The target is a bacterial cupin domain-containing protein: MPALELPHHGRVTTVPLLRSQTGLTEEILIQRGTTLVHRLRLEPSEVLPWHVDPYVRVTVVLSGELLEIEYQDGDGREQVHVHPGQVDWDEPTNRPHRARNLGDPYEEVTIFFGEREGVPHQPASEA

The starting binder is a nanobody: EVQLVESGGGVVQPGRSLRLSCAASGFTFSDSRMHWVRQAPGKGLEWIGNILFGIFTYYNPSLKSLVTISRDDSTNTLYLQMNSLRAEDTAIYYCARTNPLFPGGAGAIDYLDYWGKGTLVTVSS

Folding the sequences together gives this model.
């Protein structure tokens, strides 16, 4: 098997770096079924708006220093130090939040894993 | 302009059921991922779940047995069914939209770019 030809087994879409509706610099690097590889960049003081992370993912920090995470208005702010080469496995979260870059330019690549088939609420037949 | 308007809140007794509605306008509702989020007094935001196009739903595991999210694309309406309500379910309930993403990028970050003003549910004996 030639090592060069791996992407042909699924749909691979490379989308040019585009400003999303949020105005952020984002890019989908790879899409294969429901698995995505996403790149995000936050300049100093830029905000990743209110969002949820309902999907299993791995995040690789390419650059960055300090983020501020806000879970509710007011005193609910948390500072998170990051470093290049940091790798995190994250389970889905149930906490809407937003993030602000308080330091050097921040860049990450995130791999969102898995099949995202709709799962109805627990049907009685499965209980 | 995008609008999301929740309704159906009010005072209910423990053990009862309640259905909330969210009327959407100003965007292609059927193309959007829709979410329910709540905030109890003095607490942070708690994500309840979402619904993609059709019938695909994802729920906060701690609430999965208590809630059902549905949508009617013909009337641009999102629903939240809540059963066996308890005092801890007292909260303001918001509907929110995930913005349409890049072409082919539907699985990325679920930004909640527009929120309704919320509807208050008070569960009280």
């Amino acid at each position: 098997m030639p090592a060069l030809e791996l992407p042909h087994h699924g749909r691979v879409t490379t989308v040019p770096l585009l400003r999303s509706q949020t105005g952020l610099t984002e890019e989908i690097l790879i899409q294969r079924g429901t698995t995505l590889v996403h790149r995000l960049r936050l300049e100093p003081s830029e905000v990743l708006p209110w969002h949820v992370d309902p999907y299993v993912r791995v995040t690789v920090v390419l650059s960055g220093e300090l983020l501020e995470i806000e879970y509710q208005d007011g005193d609910g702010r948390e500072q998170v130090h990051v470093h290049p080469g940091q790798v995190d496995w994250d389970e889905p979260t149930n906490r809407p939040h937003r993030a602000r870059n308080l330091g050097d330019p921040y860049e990450e690549v995130t791999i969102f894993f898995g099949e995202r088939e709709g799962v109805p609420h627990q049907p009685a037949s499965e209980a | 302009e995008v609008q999301l308007v929740e309704s159906g809140g009010g005072v209910v007794q423990p053990g009862r059921s309640l259905r909330l509605s969210c009327a959407a306008s100003g965007f292609t509702f059927s193309d959007s991922r829709m979410h329910w989020v709540r905030q109890a007094p003095g607490k942070g935001l708690e994500w309840i779940g979402n619904i993609l196009f059709g019938i695909f739903t994802y729920y906060n595991p701690s609430l999965k047995s208590l809630v059902t999210i549905s949508r009617d694309d013909s009337t641009n309406t999102l629903y939240l069914q809540m059963n066996s309500l308890r005092a801890e379910d007292t909260a303001i309930y918001y509907c929110a939209r995930t913005n349409p993403l890049f072409p082919g990028g539907a699985g990325a970050i679920d930004y909640l770019d527009y929120w309704g003003k919320g509807t208050l549910v008070t569960v009280s004996s």

The site spans target strands carrying Glu26, His38, Leu48, Glu108 and Phe112, and loops including Pro49 to Tyr55, Thr93 to Pro96 and Gly114 to Gly118. Numbering is sequential along each chain, not by an antibody scheme. Every trial mutates the best binder so far, called the parent sequence. All structures and outcomes come from computational prediction, not from experiment.

Problem 1. What happens on mutating asparagine 50 to aspartate, glycine 107 to alanine and tyrosine 111 to tryptophan?

Solution. Predicted affinity decreases. In the parent sequence, Tyr111 in CDR3 hydrogen-bonds to target Glu26 and rests against Leu48 and Pro49, while the other two positions only graze the target. Tryptophan may fit poorly there, but the variant cannot be placed reliably.

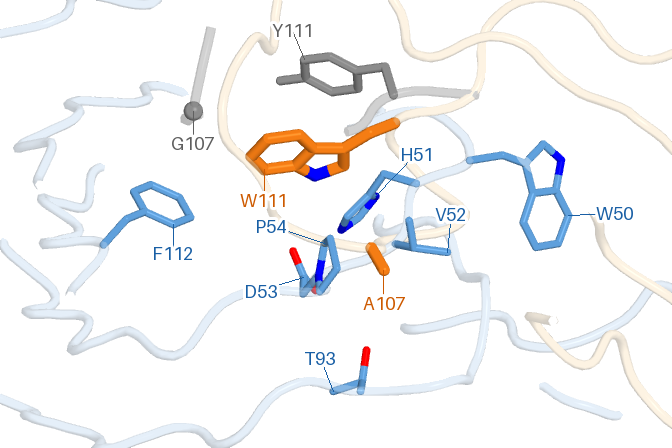
Tyrosine 111 to tryptophan and glycine 107 to alanine, overlaid on the parent pose near target Trp50 to Pro54, with old side chains gray, new ones orange and the target blue. Each close-up shows one of several predicted models, with close polar atoms joined by dashes; the text goes by what most predictions agree on, which may be fewer bonds.

Problem 2. How does the binder respond to glycine 104 to glutamine, alanine 108 to phenylalanine and tyrosine 111 to asparagine, all in CDR3?

Solution. The modelled interface deteriorates, and the pose becomes uncertain. Phenylalanine could crowd target His38, where Ala108 sat, and asparagine lacks tyrosine's packing surface. No single mutation can be blamed.

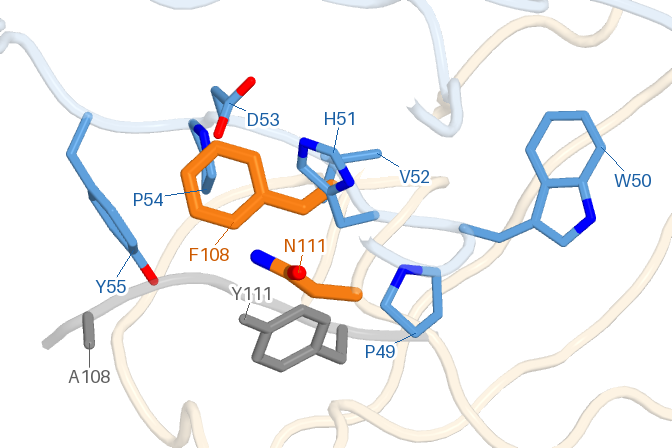
Tyrosine 111 to asparagine and alanine 108 to phenylalanine, overlaid on the parent pose near target Pro49 to Tyr55.

Problem 3. What follows from phenylalanine 56 to glutamine, threonine 57 to methionine and isoleucine 109 to tyrosine?

Solution. Predicted affinity increases greatly, and this becomes the parent sequence. Ile109 touched target His38 and His51. Tyrosine keeps these contacts, reaches Leu48, Asp53 and Phe112, and hydrogen-bonds to Glu108, as suits a ring tipped with a hydroxyl. In CDR2, Gln56 gives up packing against target Glu117 and Gly118, while Met57 gains Pro123. The three mutations share the credit.

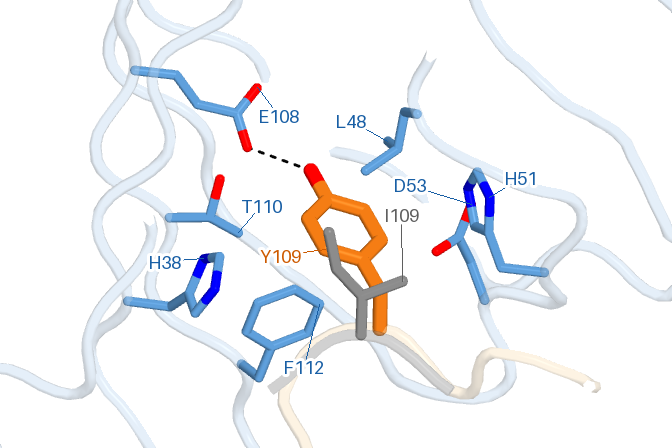
Isoleucine 109 to tyrosine among target His38, Leu48, His51, Glu108 and Phe112.

Problem 4. What do glutamine 56 to phenylalanine, glycine 104 to serine and tyrosine 109 to isoleucine do?

Solution. The predicted effect is strongly negative, with no dependable pose. Gly104 had no lasting target contact, whereas isoleucine cannot replace Tyr109's hydrogen bond to target Glu108, a plausible part of the loss.

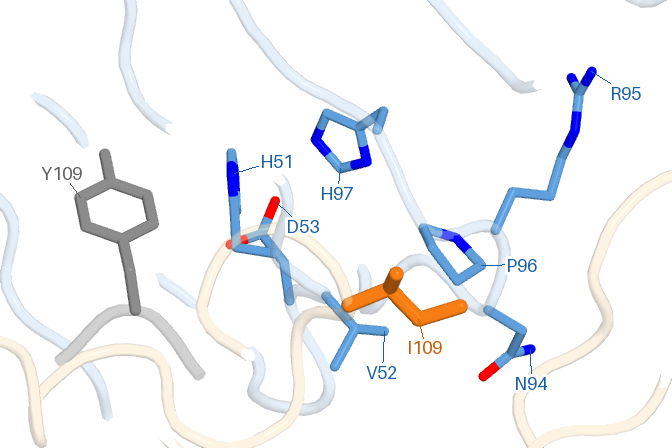
Tyrosine 109 to isoleucine, overlaid on the parent pose near target His51, Val52 and Asp53.

Problem 5. What does tyrosine 111 to glutamate do alone?

Solution. A much weaker binder is expected. The mutation removes a ring lying against target Thr22, Leu48, Pro49 and His51, and would put a negative charge beside Glu26. Repulsion may add to the lost packing, though the new pose is unresolved.

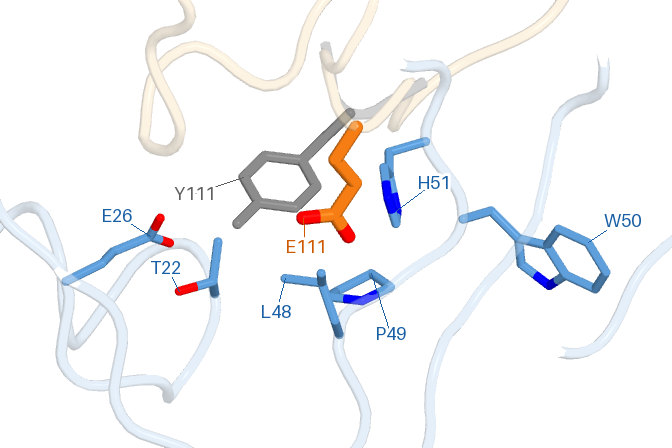
Tyrosine 111 to glutamate, overlaid on the parent pose near target Glu26, Leu48 and Pro49.

Problem 6. How do glutamine 56 to phenylalanine, proline 100 to leucine and tyrosine 109 to isoleucine fare together?

Solution. The modelled interface deteriorates sharply. The binder sits differently, with Phe56 against target Leu36, Tyr55 and Phe112, and Leu100 against target Pro49. These contacts apparently cannot compensate for position 109 losing its hold on the target.

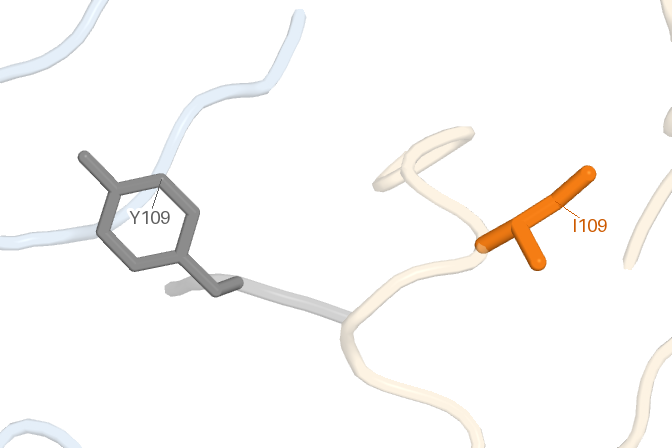
Tyrosine 109 to isoleucine, with the old binder overlaid on the new pose and no target residue near enough to draw.

Problem 7. What about glutamine 56 to phenylalanine by itself?

Solution. Predicted affinity decreases. Gln56 only brushes target Gln122, whereas phenylalanine lies against Val119, Pro120 and His121. The added packing brings no net benefit, and the contacts do not explain why.

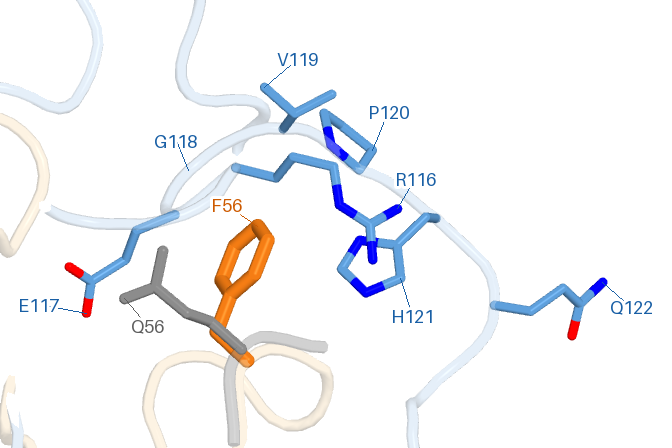
Glutamine 56 to phenylalanine beside target Val119 to Gln122.

Problem 8. And proline 100 to leucine by itself?

Solution. The modelled interface improves, so Leu100 joins the parent sequence. Proline grazed target Gln21, and leucine has no consistent partner. The gain may be indirect, since removing proline's ring frees the CDR3 backbone.

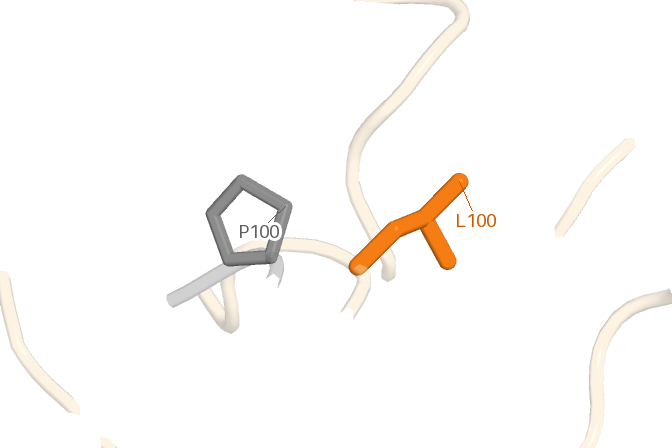
Proline 100 to leucine, with the old binder overlaid on the new pose and no target residue within drawing range.

Problem 9. What comes of tyrosine 58 to serine, proline 103 to threonine and alanine 106 to threonine?

Solution. Predicted affinity decreases steeply. Tyr58 in CDR2 lay against target Tyr55 and Arg116 and hydrogen-bonded to the backbone of Gly114 and Glu115, probably beyond serine's reach. Pro103's backbone bond to target Gln31 and Ala106's packing against target Thr34 also go. The pose shifts, and binder Asn50 and Asp110 lose their hydrogen bonds to target Tyr55.

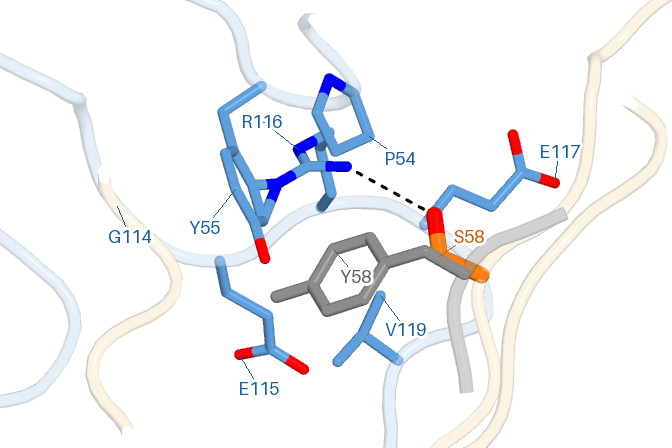
Tyrosine 58 to serine near target Tyr55, Gly114, Glu115 and Arg116.

Problem 10. What is the effect of isoleucine 55 to valine in CDR2?

Solution. Predicted affinity is essentially unchanged, and the parent sequence keeps isoleucine. Neither side chain steadily engages the target, which may explain the tolerance, although binder Tyr58 stops packing against target Glu115.

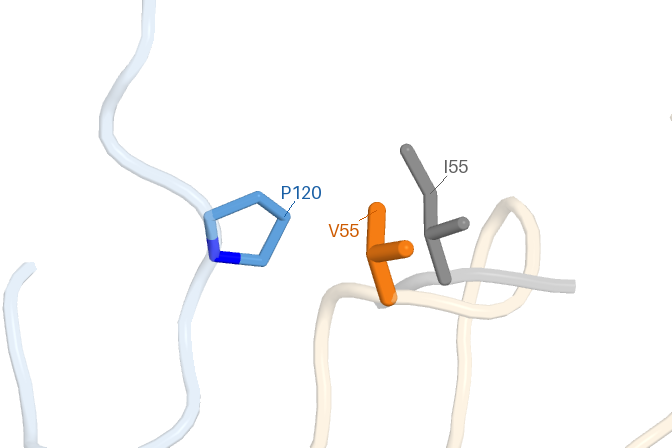
Isoleucine 55 to valine near target Pro120.

Problem 11. How does tyrosine 59 to glutamate, also in CDR2, fare?

Solution. The predicted effect is strongly negative, and no reliable pose emerges. Tyr59 has no stable target contact, so lost contacts cannot explain this. Its ring may support the nanobody's own structure.

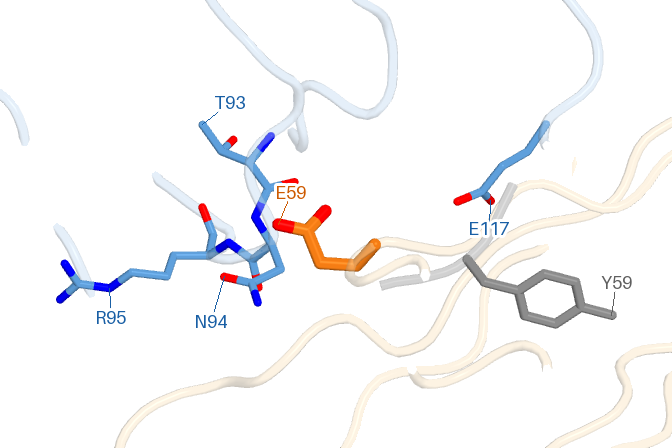
Tyrosine 59 to glutamate, overlaid on the parent pose near target Asn94 and Glu117.

Problem 12. What results from alanine 106 to isoleucine, glycine 107 to tyrosine and aspartate 110 to proline?

Solution. The variant is expected to be a far weaker binder, and its placement is uncertain. Asp110 paired its backbone with target Val52 and hydrogen-bonded to target Tyr55. Proline has neither a backbone NH nor a carboxylate, and the larger residues at 106 and 107 may crowd target Leu36.

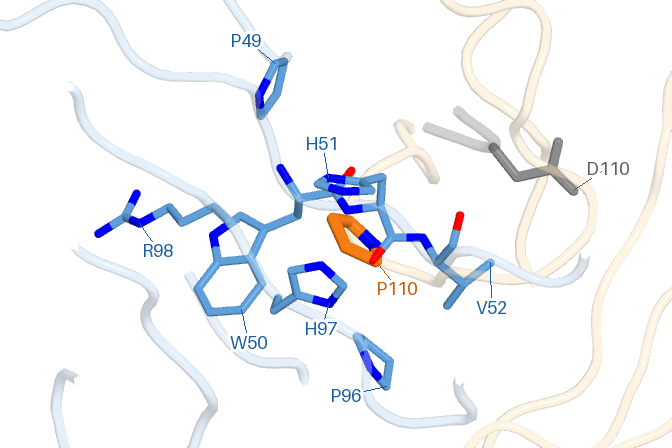
Aspartate 110 to proline, overlaid on the parent pose near target Trp50, His51 and Val52.

Problem 13. What if glycine 107 to tyrosine accompanies alanine 108 to glycine and aspartate 110 to tyrosine?

Solution. The modelled interface deteriorates severely, leaving no trustworthy pose. Ala108 loses the methyl group facing target Phe112, while bulky rings replace compact residues near target Tyr55. Crowding is plausible, but the effects cannot be separated.

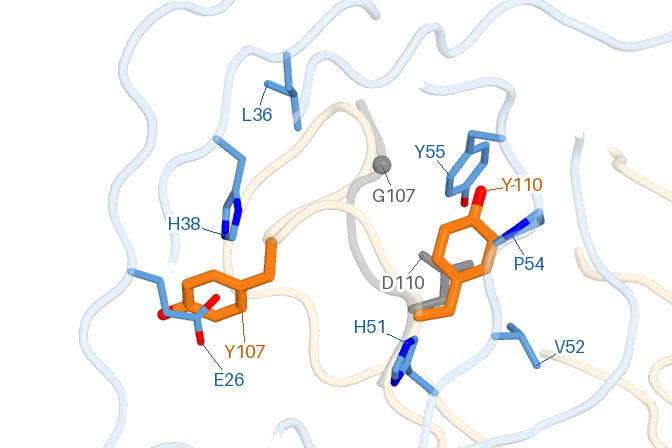
Aspartate 110 to tyrosine and glycine 107 to tyrosine, overlaid on the parent pose near target Leu36, Val52 and Tyr55.

Problem 14. What does tyrosine 59 to aspartate do?

Solution. Predicted affinity decreases greatly. The binder adopts another pose, where Asp59 skims target Pro54 and Asn94. As with glutamate, either the missing ring or the added charge could be responsible.

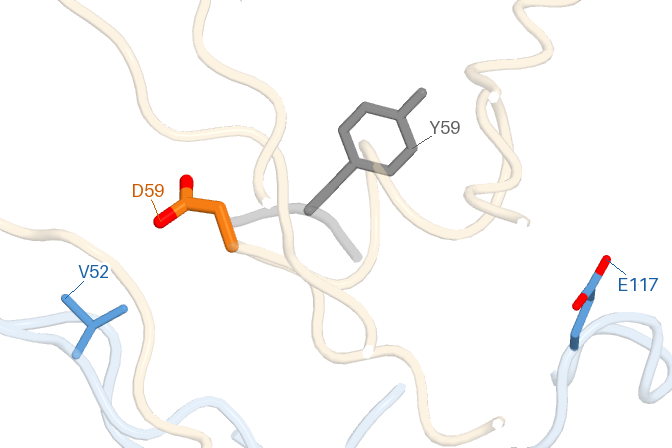
Tyrosine 59 to aspartate near target Val52 and Glu117.

Problem 15. What happens with tyrosine 109 to threonine?

Solution. A much weaker binder is predicted. The pose shifts, and threonine retains target His51 but loses His38, Leu48, Phe112 and the hydrogen bond to Glu108. A hydroxyl on a short side chain seems no substitute for one on a ring.

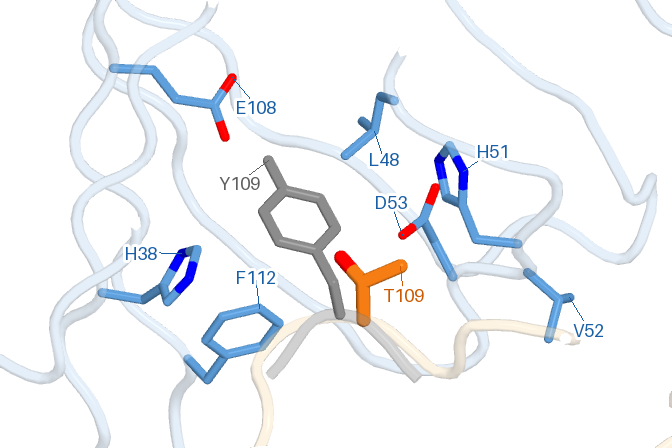
Tyrosine 109 to threonine among target His38, His51, Glu108 and Phe112.

Problem 16. How does tyrosine 109 to asparagine compare with the parent sequence?

Solution. The predicted effect is again strongly negative. In a shifted pose, asparagine makes only glancing contact with target residues such as His38, Leu48 and Phe112, and has no bond to Glu108. Polarity without reach appears insufficient.

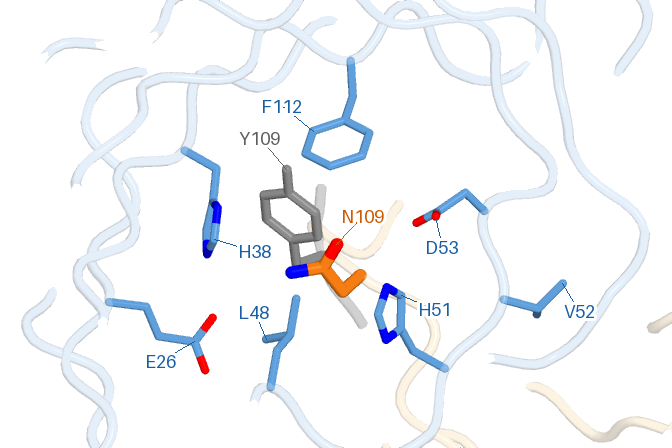
Tyrosine 109 to asparagine among target Glu26, His38, Leu48 and Phe112.

Problem 17. What follows from arginine 33 to leucine, isoleucine 55 to aspartate and leucine 112 to isoleucine?

Solution. Predicted affinity decreases sharply, and the pose is unsettled. Leucine cannot supply the hydrogen bond from Arg33, in CDR1, to target Tyr55. Leu112 touched target Pro96 and paired its backbone with target Trp50, which isoleucine's branching near the backbone might disturb. Any of the three could contribute.

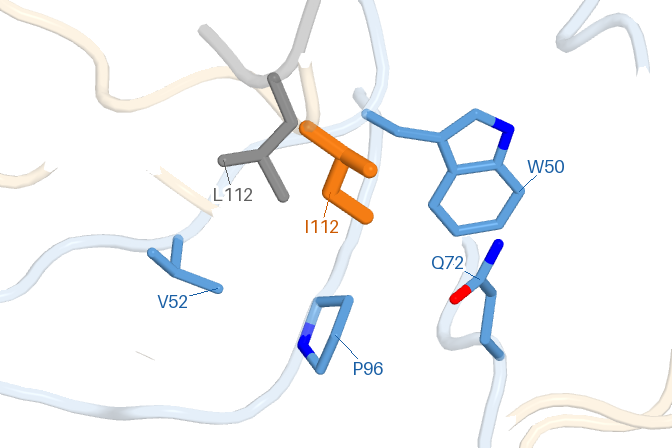
Leucine 112 to isoleucine near target Trp50, Val52 and Pro96.

Problem 18. What do methionine 57 to isoleucine, alanine 108 to glycine and tyrosine 109 to threonine produce?

Solution. The modelled interface deteriorates greatly as the pose shifts. Position 57 has no steady contact before or after, and Gly108 only brushes target Phe112. Thr109 touches target His51 and hydrogen-bonds to Asp53, apparently too little to replace tyrosine's contacts.

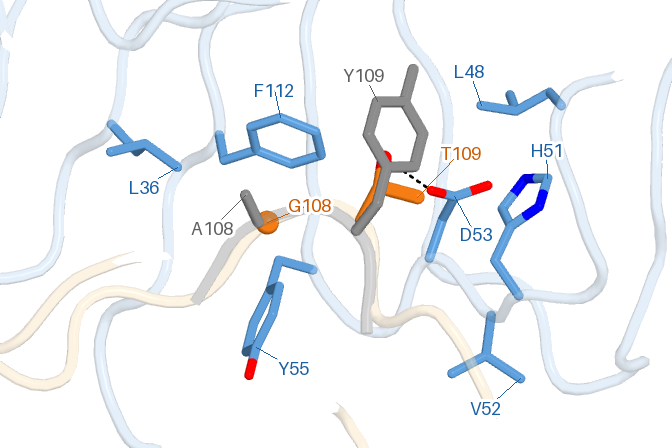
Tyrosine 109 to threonine and alanine 108 to glycine near target His51, Asp53 and Phe112.

The best design carries Gln56, Met57, Leu100 and Tyr109, and its confidently modelled interface is far better than the starting one: EVQLVESGGGVVQPGRSLRLSCAASGFTFSDSRMHWVRQAPGKGLEWIGNILFGIQMYYNPSLKSLVTISRDDSTNTLYLQMNSLRAEDTAIYYCARTNLLFPGGAGAYDYLDYWGKGTLVTVSS

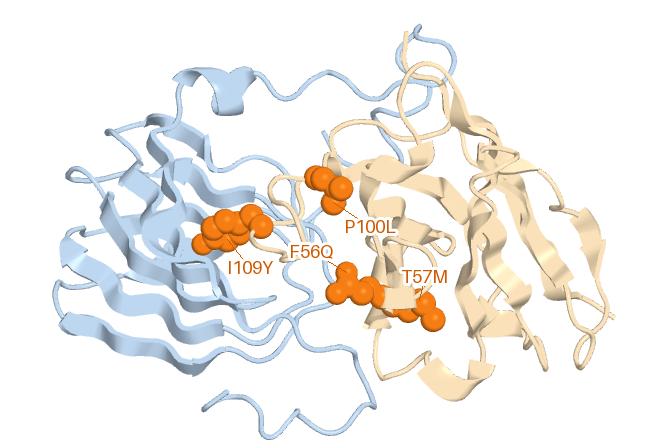
The final complex, with the target pale blue, the binder pale orange and side chains that differ from the start as orange spheres.

The predictions favor a binder that presents aromatic, hydrogen-bonding side chains from CDR3: Tyr109 among target His38, Leu48, His51 and Phe112, reaching Glu108, and Tyr111 against target Leu48 and Pro49, reaching Glu26. Beside them, binder Asp110 and Leu112 pair with the target backbone at Val52 and Trp50. Binder Arg33, Asn50 and Asp110 offer polar groups to target Tyr55, Tyr58 adds a ring, and positions 106 to 108 stay small, though these preferences rest on combined mutations.

Away from the main contacts, the predictions prefer glutamine to phenylalanine at binder position 56 and leucine to proline at 100, and accept isoleucine or valine at 55. They disfavor short polar residues at 109 and an acidic residue in place of Tyr111 or Tyr59.